User: Which surface of the target does this antibody Fv cover? The target is bacterial 3-[(3aS,4S,7aS)-7a-methyl-1,5-dioxo-octahydro-1H-inden-4-yl]propanoyl:CoA ligase, possibly just one domain of it.

Target sequence: MIISGGENIYPAEVESVMLGHPDVAEAALIGVPDPEWGEVGRAIVVRRPGSALTEAELLAYLRSRLASYKVPKFVVFVEDLPKTGAGKIDRAMLRRCYGNQ

Starting Fv: VH: QVQLVQSGSEVKKPGASVTVSCKASGYTFTNGSMHWVRQAPGQGLEWIGWINPKDDTPNYGQKFEDRVSMTRETSISTAYMELRSLRSDDTAVYYCLTRVHDGGEREEYWGQGTLVTVSS VL: DIQMTQSPSTLSASVGDRVTITCRASQTVSDWLAWYQQKPGKAPNILIYKASNLVNGVPARFSGGGSGTEFTLTISGLQPDDFATYYCQQSYPSTVTFGQGTKVEIK

Model: It covers the target's Pro35–Glu36 loop, the flanking strand residues including Trp37, and patches around Gly5 and Lys73. All structures and binding changes here are computed predictions, not measurements. Numbering runs sequentially along each chain, with antibody residues marked heavy or light. Each trial is compared with the template, the best design so far.

User: Light Asp31 forms a salt bridge with target Arg63, while light Asn53 has no steady contact. Is binding predicted to survive light p.Asp31Glu with light p.Asn53Asp intact?

Model: Yes, essentially intact, and the template stays. Light Glu31 keeps the bridge, and light Asp53 hydrogen-bonds to target Ser68. Losses elsewhere may offset that gain.

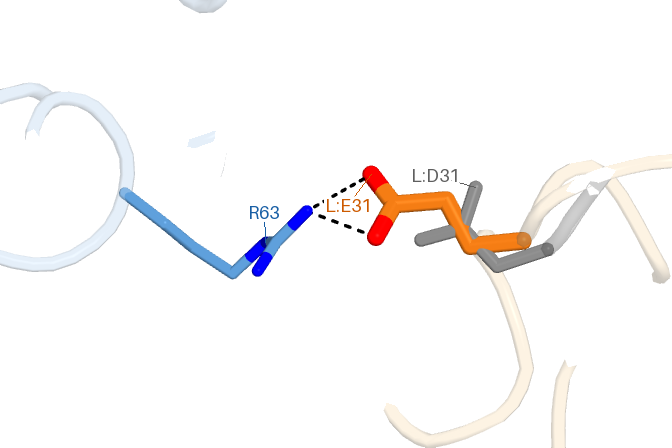
Light p.Asp31Glu beside target Arg63, with the old side chain gray, the new one orange and the target blue. In every panel, a dashed line is a polar contact in that particular model; the text counts only contacts that most of the models share.

User: Heavy Ser33 grazes target Glu36, Trp37 and Gly38, and heavy Arg99 rests against Glu36 and Trp37. How would you characterise the impact of heavy p.Ser33Thr with heavy p.Arg99Tyr?

Model: The modelled bound state is stabilised, and both replacements enter the template. Heavy Thr33 sits against target Pro35 and hydrogen-bonds to its backbone, while heavy Tyr99 lies on Glu36. Threonine's extra methyl plausibly suits the proline ring, but the credit belongs to the pair.

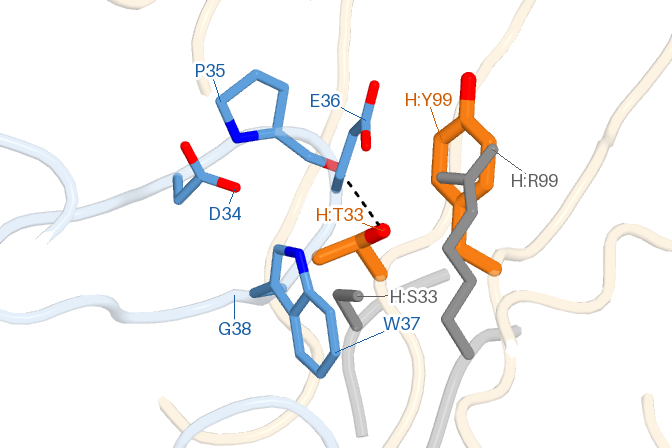
Heavy p.Ser33Thr and p.Arg99Tyr with target Asp34 through Gly38.

User: Heavy Lys54, in CDR-H2, now leans on target Ile3. Determine whether predicted binding rises after heavy p.Lys54Trp.

Model: No, it falls, so lysine stays. The tryptophan leaves target Ile3 and only skims Gly38 and Glu39. A flexible, positive side chain probably suits this spot near an acid better than a rigid ring.

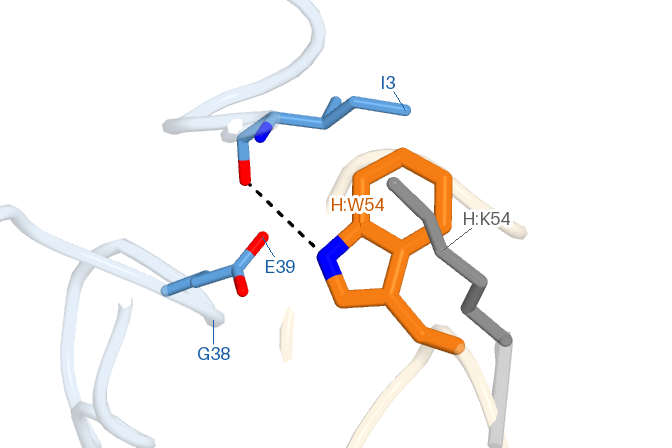
Heavy p.Lys54Trp with target Ile3, Gly38 and Glu39.

User: Light Ser94, in CDR-L3, just brushes target Pro35. Does predicted binding survive light p.Ser94Gly?

Model: Yes, intact, with no change of template. Glycine makes only glancing contact with target Pro35 and Gln101, suggesting that the serine side chain contributes little.

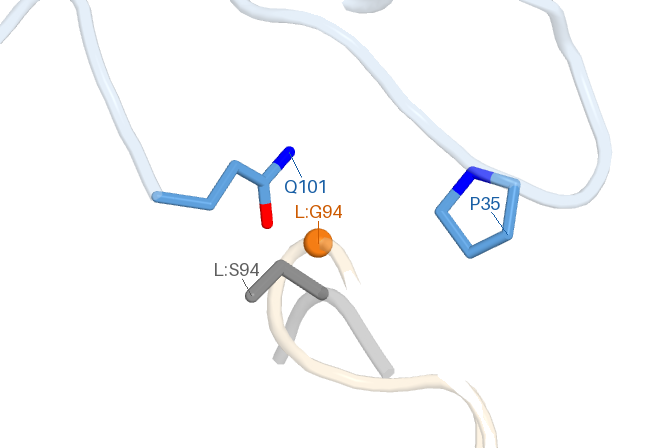
Light p.Ser94Gly near target Pro35 and Gln101.

User: Heavy Arg106 forms a salt bridge with target Glu36, and light Val96 nestles against Pro35. What do heavy p.Arg106Glu and light p.Val96Trp do to the bound state?

Model: It is predicted to be greatly destabilised, and the pair is dropped. No reliable pose emerges. An acid facing target Glu36 could repel it, and tryptophan could crowd Pro35; either might be responsible.

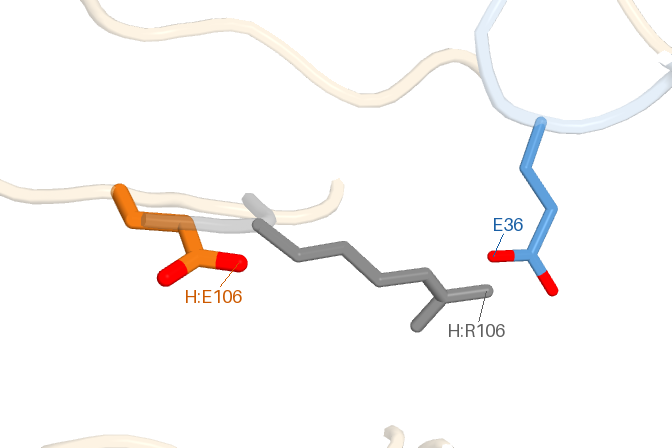
Heavy p.Arg106Glu laid onto the template's pose, beside target Glu36.

User: Heavy His35 touches target Pro35 and hydrogen-bonds to its backbone. Heavy His101 meets target Gly5 and Trp37 and bonds to the Glu36 backbone. Determine whether binding rises after heavy p.His35Ile with heavy p.His101Tyr.

Model: No, the prediction stays flat, and both histidines remain. Heavy Tyr101 reproduces the old contacts, probably because it too is a polar ring. Heavy Ile35 loses the hydrogen bond, which seems dispensable in this combination.

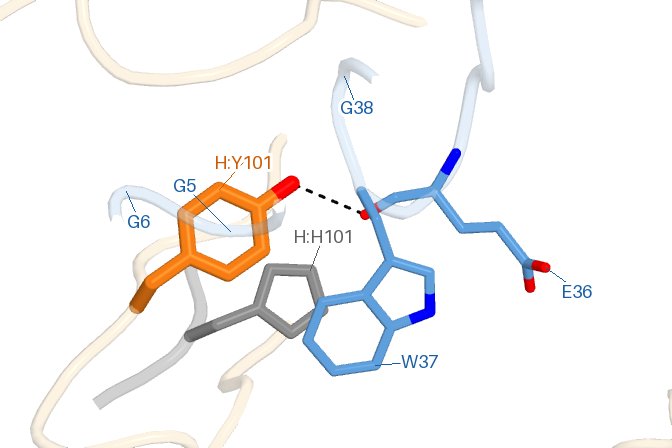
Heavy p.His101Tyr with target Gly5, Glu36 and Trp37.

User: Light Ser91 touches and hydrogen-bonds to target Glu36, and its backbone bonds to Lys73. Does binding survive light p.Ser91Glu intact?

Model: Yes, in the model, though the template keeps serine. The glutamate puts a like charge near target Glu36 but preserves the backbone bond. Heavy His101 now hydrogen-bonds to the Glu36 side chain, perhaps compensating.

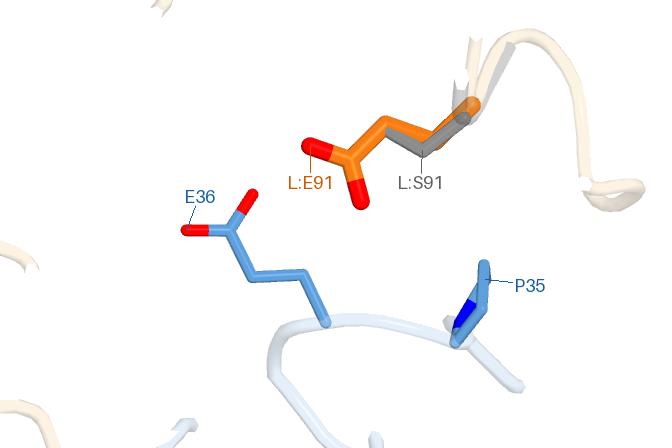
Light p.Ser91Glu beside target Pro35 and Glu36.

User: Heavy Gly104 hardly reaches target Trp37, while light Trp32 lies across Glu36, Trp37 and Lys73. How would you characterise heavy p.Gly104Tyr with light p.Trp32Glu?

Model: The computed bound state is about unaltered, so neither is kept. Heavy Tyr104 finds no lasting contact. Light Glu32 forms a salt bridge with target Lys73, possibly balancing its proximity to Glu36 and the loss of the light Ser91 contacts.

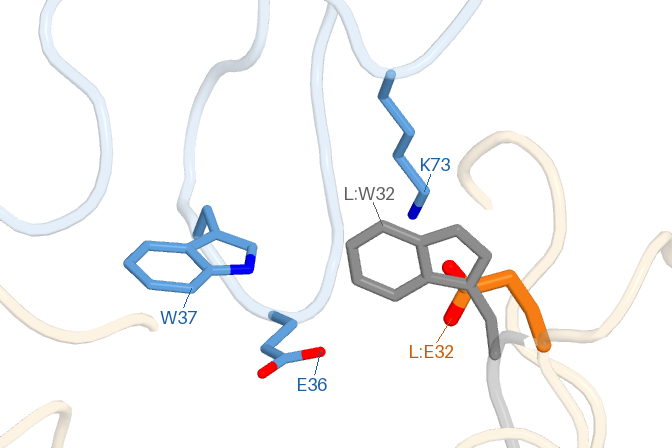
Light p.Trp32Glu with target Glu36, Trp37 and Lys73.

User: Heavy Arg106, in CDR-H3, pairs with target Glu36. Determine whether predicted binding rises after heavy p.Arg106Gly.

Model: No, it falls sharply, and arginine stays. The variant has no dependable pose. This lone replacement shows that the position matters, most likely through the salt bridge, although glycine may also loosen the loop.

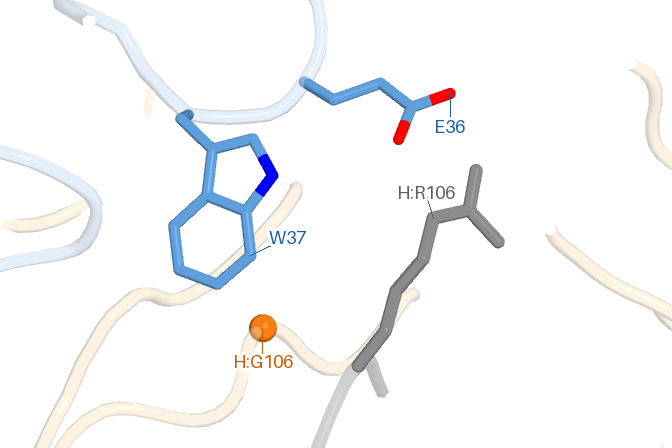
Heavy p.Arg106Gly laid onto the template's pose, near target Glu36 and Trp37.

User: Heavy Lys54 contacts target Ile3, and heavy Glu107 has no steady partner. Does binding survive heavy p.Lys54Arg with heavy p.Glu107Phe?

Model: Yes, and it is predicted to improve, so both join the template. Heavy Arg54 keeps the Ile3 contact and the positive charge, while heavy Phe107 stays clear of the target. Its neighbour heavy Arg106 settles against target Glu36, hinting at an indirect effect, but neither replacement can be credited alone.

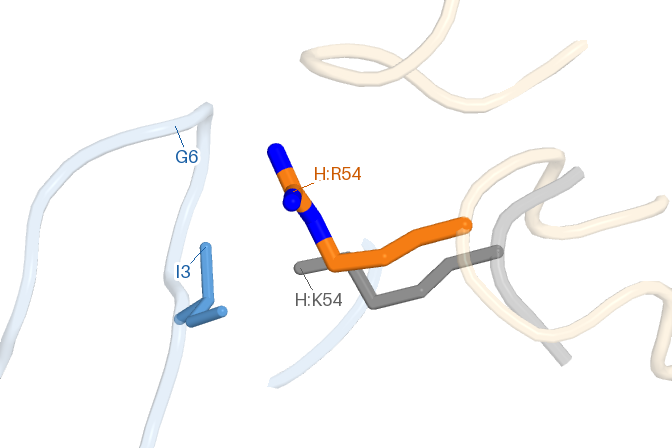
Heavy p.Lys54Arg with target Ile3 and Gly6.

User: Heavy Trp50 covers target Pro33, Asp34 and Pro35, and heavy Arg106 holds Glu36. What is the impact of heavy p.Trp50Asn with heavy p.Arg106His?

Model: The predicted bound state is severely destabilised, and the template stands. No pose can be trusted. Asparagine lacks the broad face that suits prolines, and histidine is shorter than arginine and mostly neutral, so either could contribute.

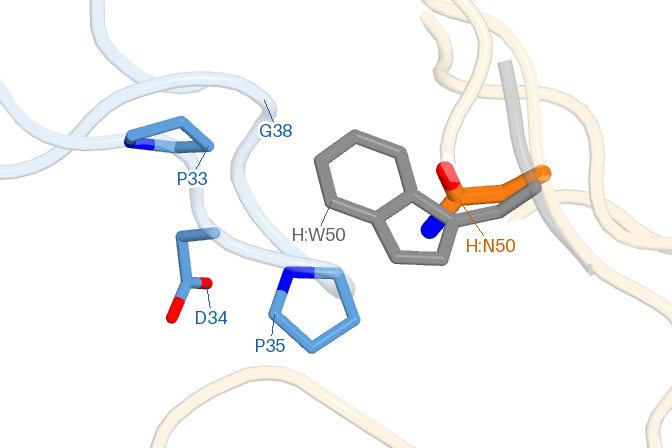
Heavy p.Trp50Asn laid onto the template's pose, with target Pro33, Asp34, Pro35 and Gly38.

User: Heavy Asn31, in CDR-H1, rests on target Gly6. Determine whether binding rises after heavy p.Asn31Leu.

Model: No, predicted binding falls steeply, and asparagine remains. Leucine still touches target Gly6, though heavy Thr33 loses its snug fit on Pro35. The contacts do not explain so large a drop; perhaps the exposed backbone of a glycine loop prefers a polar neighbour.

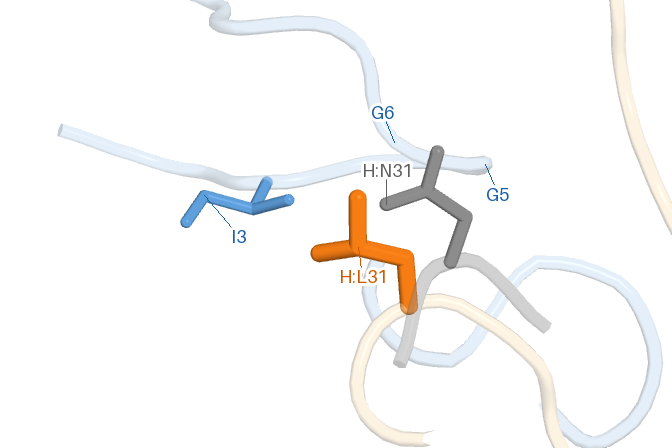
Heavy p.Asn31Leu near target Ile3, Gly5 and Gly6.

User: Heavy His35 and light Val96 both touch target Pro35, the histidine also bonding to its backbone. Does predicted binding survive heavy p.His35Lys with light p.Val96Thr?

Model: No, it weakens drastically, and both are discarded. With no credible pose, the reason is a guess: added charge and polarity may be costly around a nonpolar proline ring.

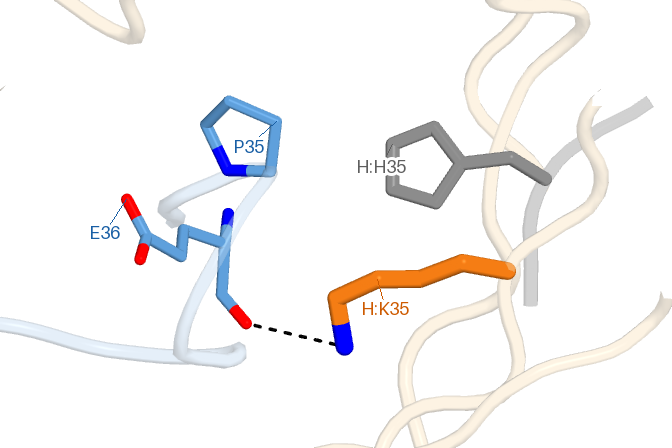
Heavy p.His35Lys beside target Pro35 and Glu36.

User: At those same contacts with target Pro35, how would you characterise heavy p.His35Tyr with light p.Val96Arg?

Model: The modelled bound state is destabilised, so the template holds. Light Arg96 gains a salt bridge with target Glu36, but the pose shifts. Heavy Tyr35 only grazes the loop, and heavy Trp50 slips off target Pro33 and Asp34. The larger side chains probably cost more in fit than the bridge returns.

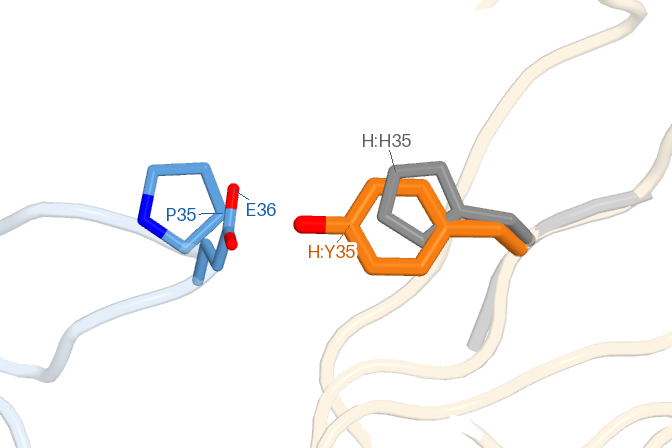
Heavy p.His35Tyr with target Pro35 and Glu36, the old binder laid onto the new pose.

User: Heavy Asn52 skims target Gly38, while heavy His101 touches Glu36 and Trp37 and hydrogen-bonds to Glu36. Determine whether binding rises after heavy p.Asn52Thr with heavy p.His101Phe.

Model: No, it falls heavily in the prediction, and neither is adopted. Heavy Thr52 remains marginal. Heavy Phe101 lies against target Gly5, Glu7 and Trp37 with no bond to Glu36, and heavy Thr33 lets go of Pro35. Since tyrosine was tolerated earlier, the ring may need a polar group, though neither trial isolates that.

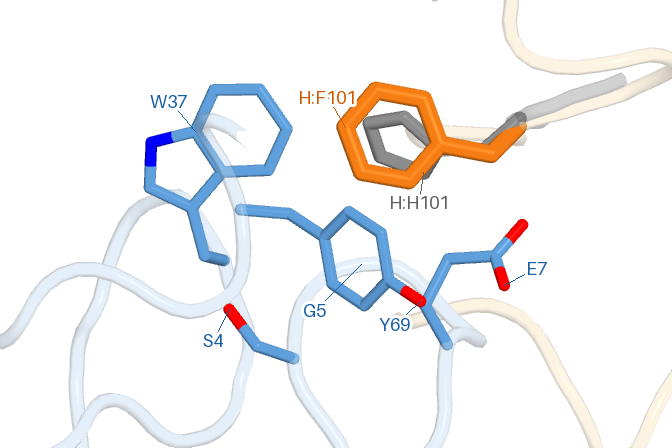
Heavy p.His101Phe with target Gly5, Glu7 and Trp37, the old binder laid onto the new pose.

User: Heavy Arg54 leans on target Ile3, and heavy Arg106 bridges to Glu36. Does binding survive heavy p.Arg54Tyr with heavy p.Arg106Leu?

Model: No, it is expected to weaken greatly, and both arginines stay. No convincing pose appears. Leucine cannot pair with an acid, and tyrosine may share the difficulty of tryptophan at heavy position 54.

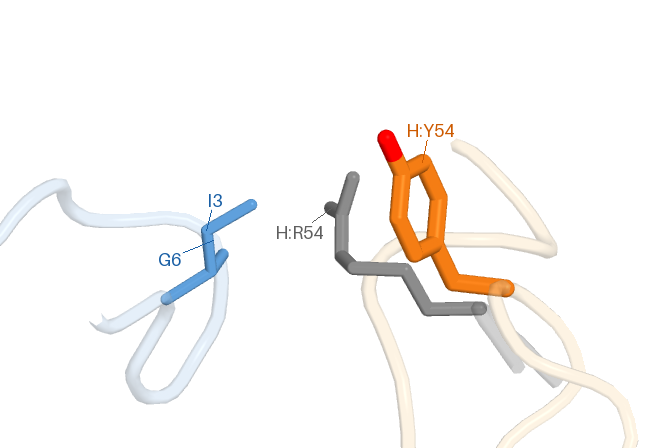
Heavy p.Arg54Tyr laid onto the template's pose, near target Ile3 and Gly6.

User: Light Pro93, in CDR-L3, sits against target Phe74 and Gln101. How does light p.Pro93Thr affect the bound state?

Model: It is predicted to be stabilised, and threonine enters the template. Light Thr93 itself only brushes target Pro35. However, light Ser91 regains its hydrogen bond to Glu36, light Trp32 returns to Glu36, and heavy Tyr99 reaches Pro35. Removing proline's backbone constraint may let these residues settle.

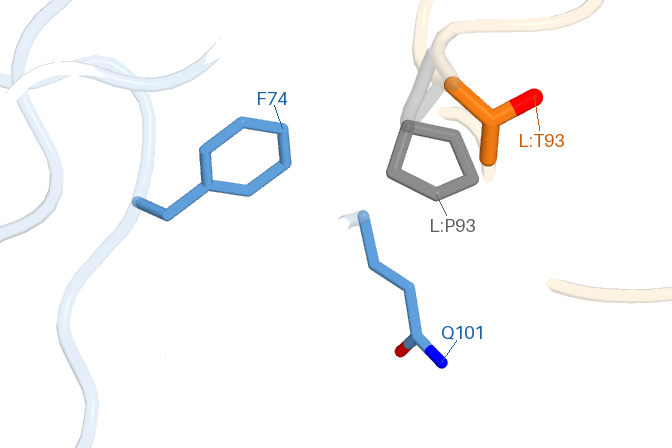
Light p.Pro93Thr with target Phe74 and Gln101.

User: Heavy Glu108 has no stable contact, and light Trp32 spans target Glu36, Trp37 and Lys73. Determine whether predicted binding rises after heavy p.Glu108Ala with light p.Trp32Tyr.

Model: No, it stays flat, leaving the template unchanged. Heavy Ala108 remains out of contact, and light Tyr32 touches only target Lys73. Every residue tried at light position 32 keeps that contact, which may explain its tolerance.

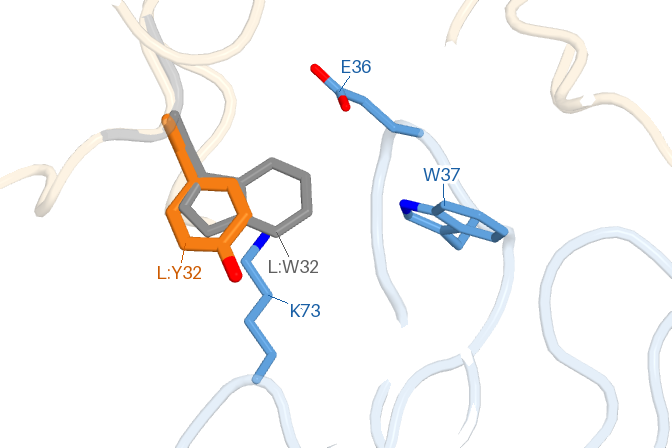
Light p.Trp32Tyr with target Glu36, Trp37 and Lys73.

User: Which design is best overall, and what does this target want from a binder?

Model: The best carries heavy p.Ser33Thr, p.Lys54Arg, p.Arg99Tyr and p.Glu107Phe, plus light p.Pro93Thr. It is predicted to bind far better than the starting Fv, with a confidently modelled interface.

Its sequence: VH: QVQLVQSGSEVKKPGASVTVSCKASGYTFTNGTMHWVRQAPGQGLEWIGWINPRDDTPNYGQKFEDRVSMTRETSISTAYMELRSLRSDDTAVYYCLTYVHDGGERFEYWGQGTLVTVSS VL: DIQMTQSPSTLSASVGDRVTITCRASQTVSDWLAWYQQKPGKAPNILIYKASNLVNGVPARFSGGGSGTEFTLTISGLQPDDFATYYCQQSYTSTVTFGQGTKVEIK

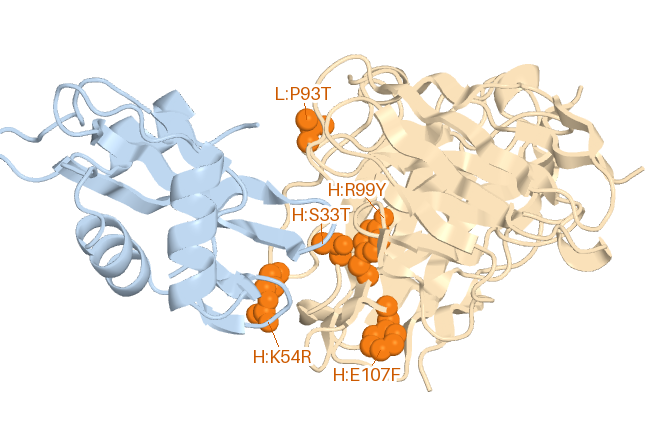
The whole final complex, with the target pale blue, the binder pale orange and side chains that differ from the start as orange spheres.

The predictions favor a close grip on target Pro35 and Glu36. Around Pro35, that means a broad aromatic at heavy 50 and compact, uncharged side chains like heavy Thr33, heavy His35 and light Val96. At Glu36, they favor arginine at heavy 106, since every variant lacking it loses a reliable pose, supported by heavy Tyr99 and a hydrogen-bonding ring at heavy 101 that also meets Trp37.

At the edges, they favor asparagine at heavy 31 beside target Gly6, a long positive side chain at heavy 54 against Ile3, and threonine over proline at light 93. Light 91 and 92 hold target Lys73 through their backbones, and light 32, 91 and 94 tolerate the replacements tried. The changes to avoid are removing heavy Arg106, putting leucine at heavy 31 or an aromatic at heavy 54, and crowding target Pro35 with bulk or charge, even to gain a salt bridge.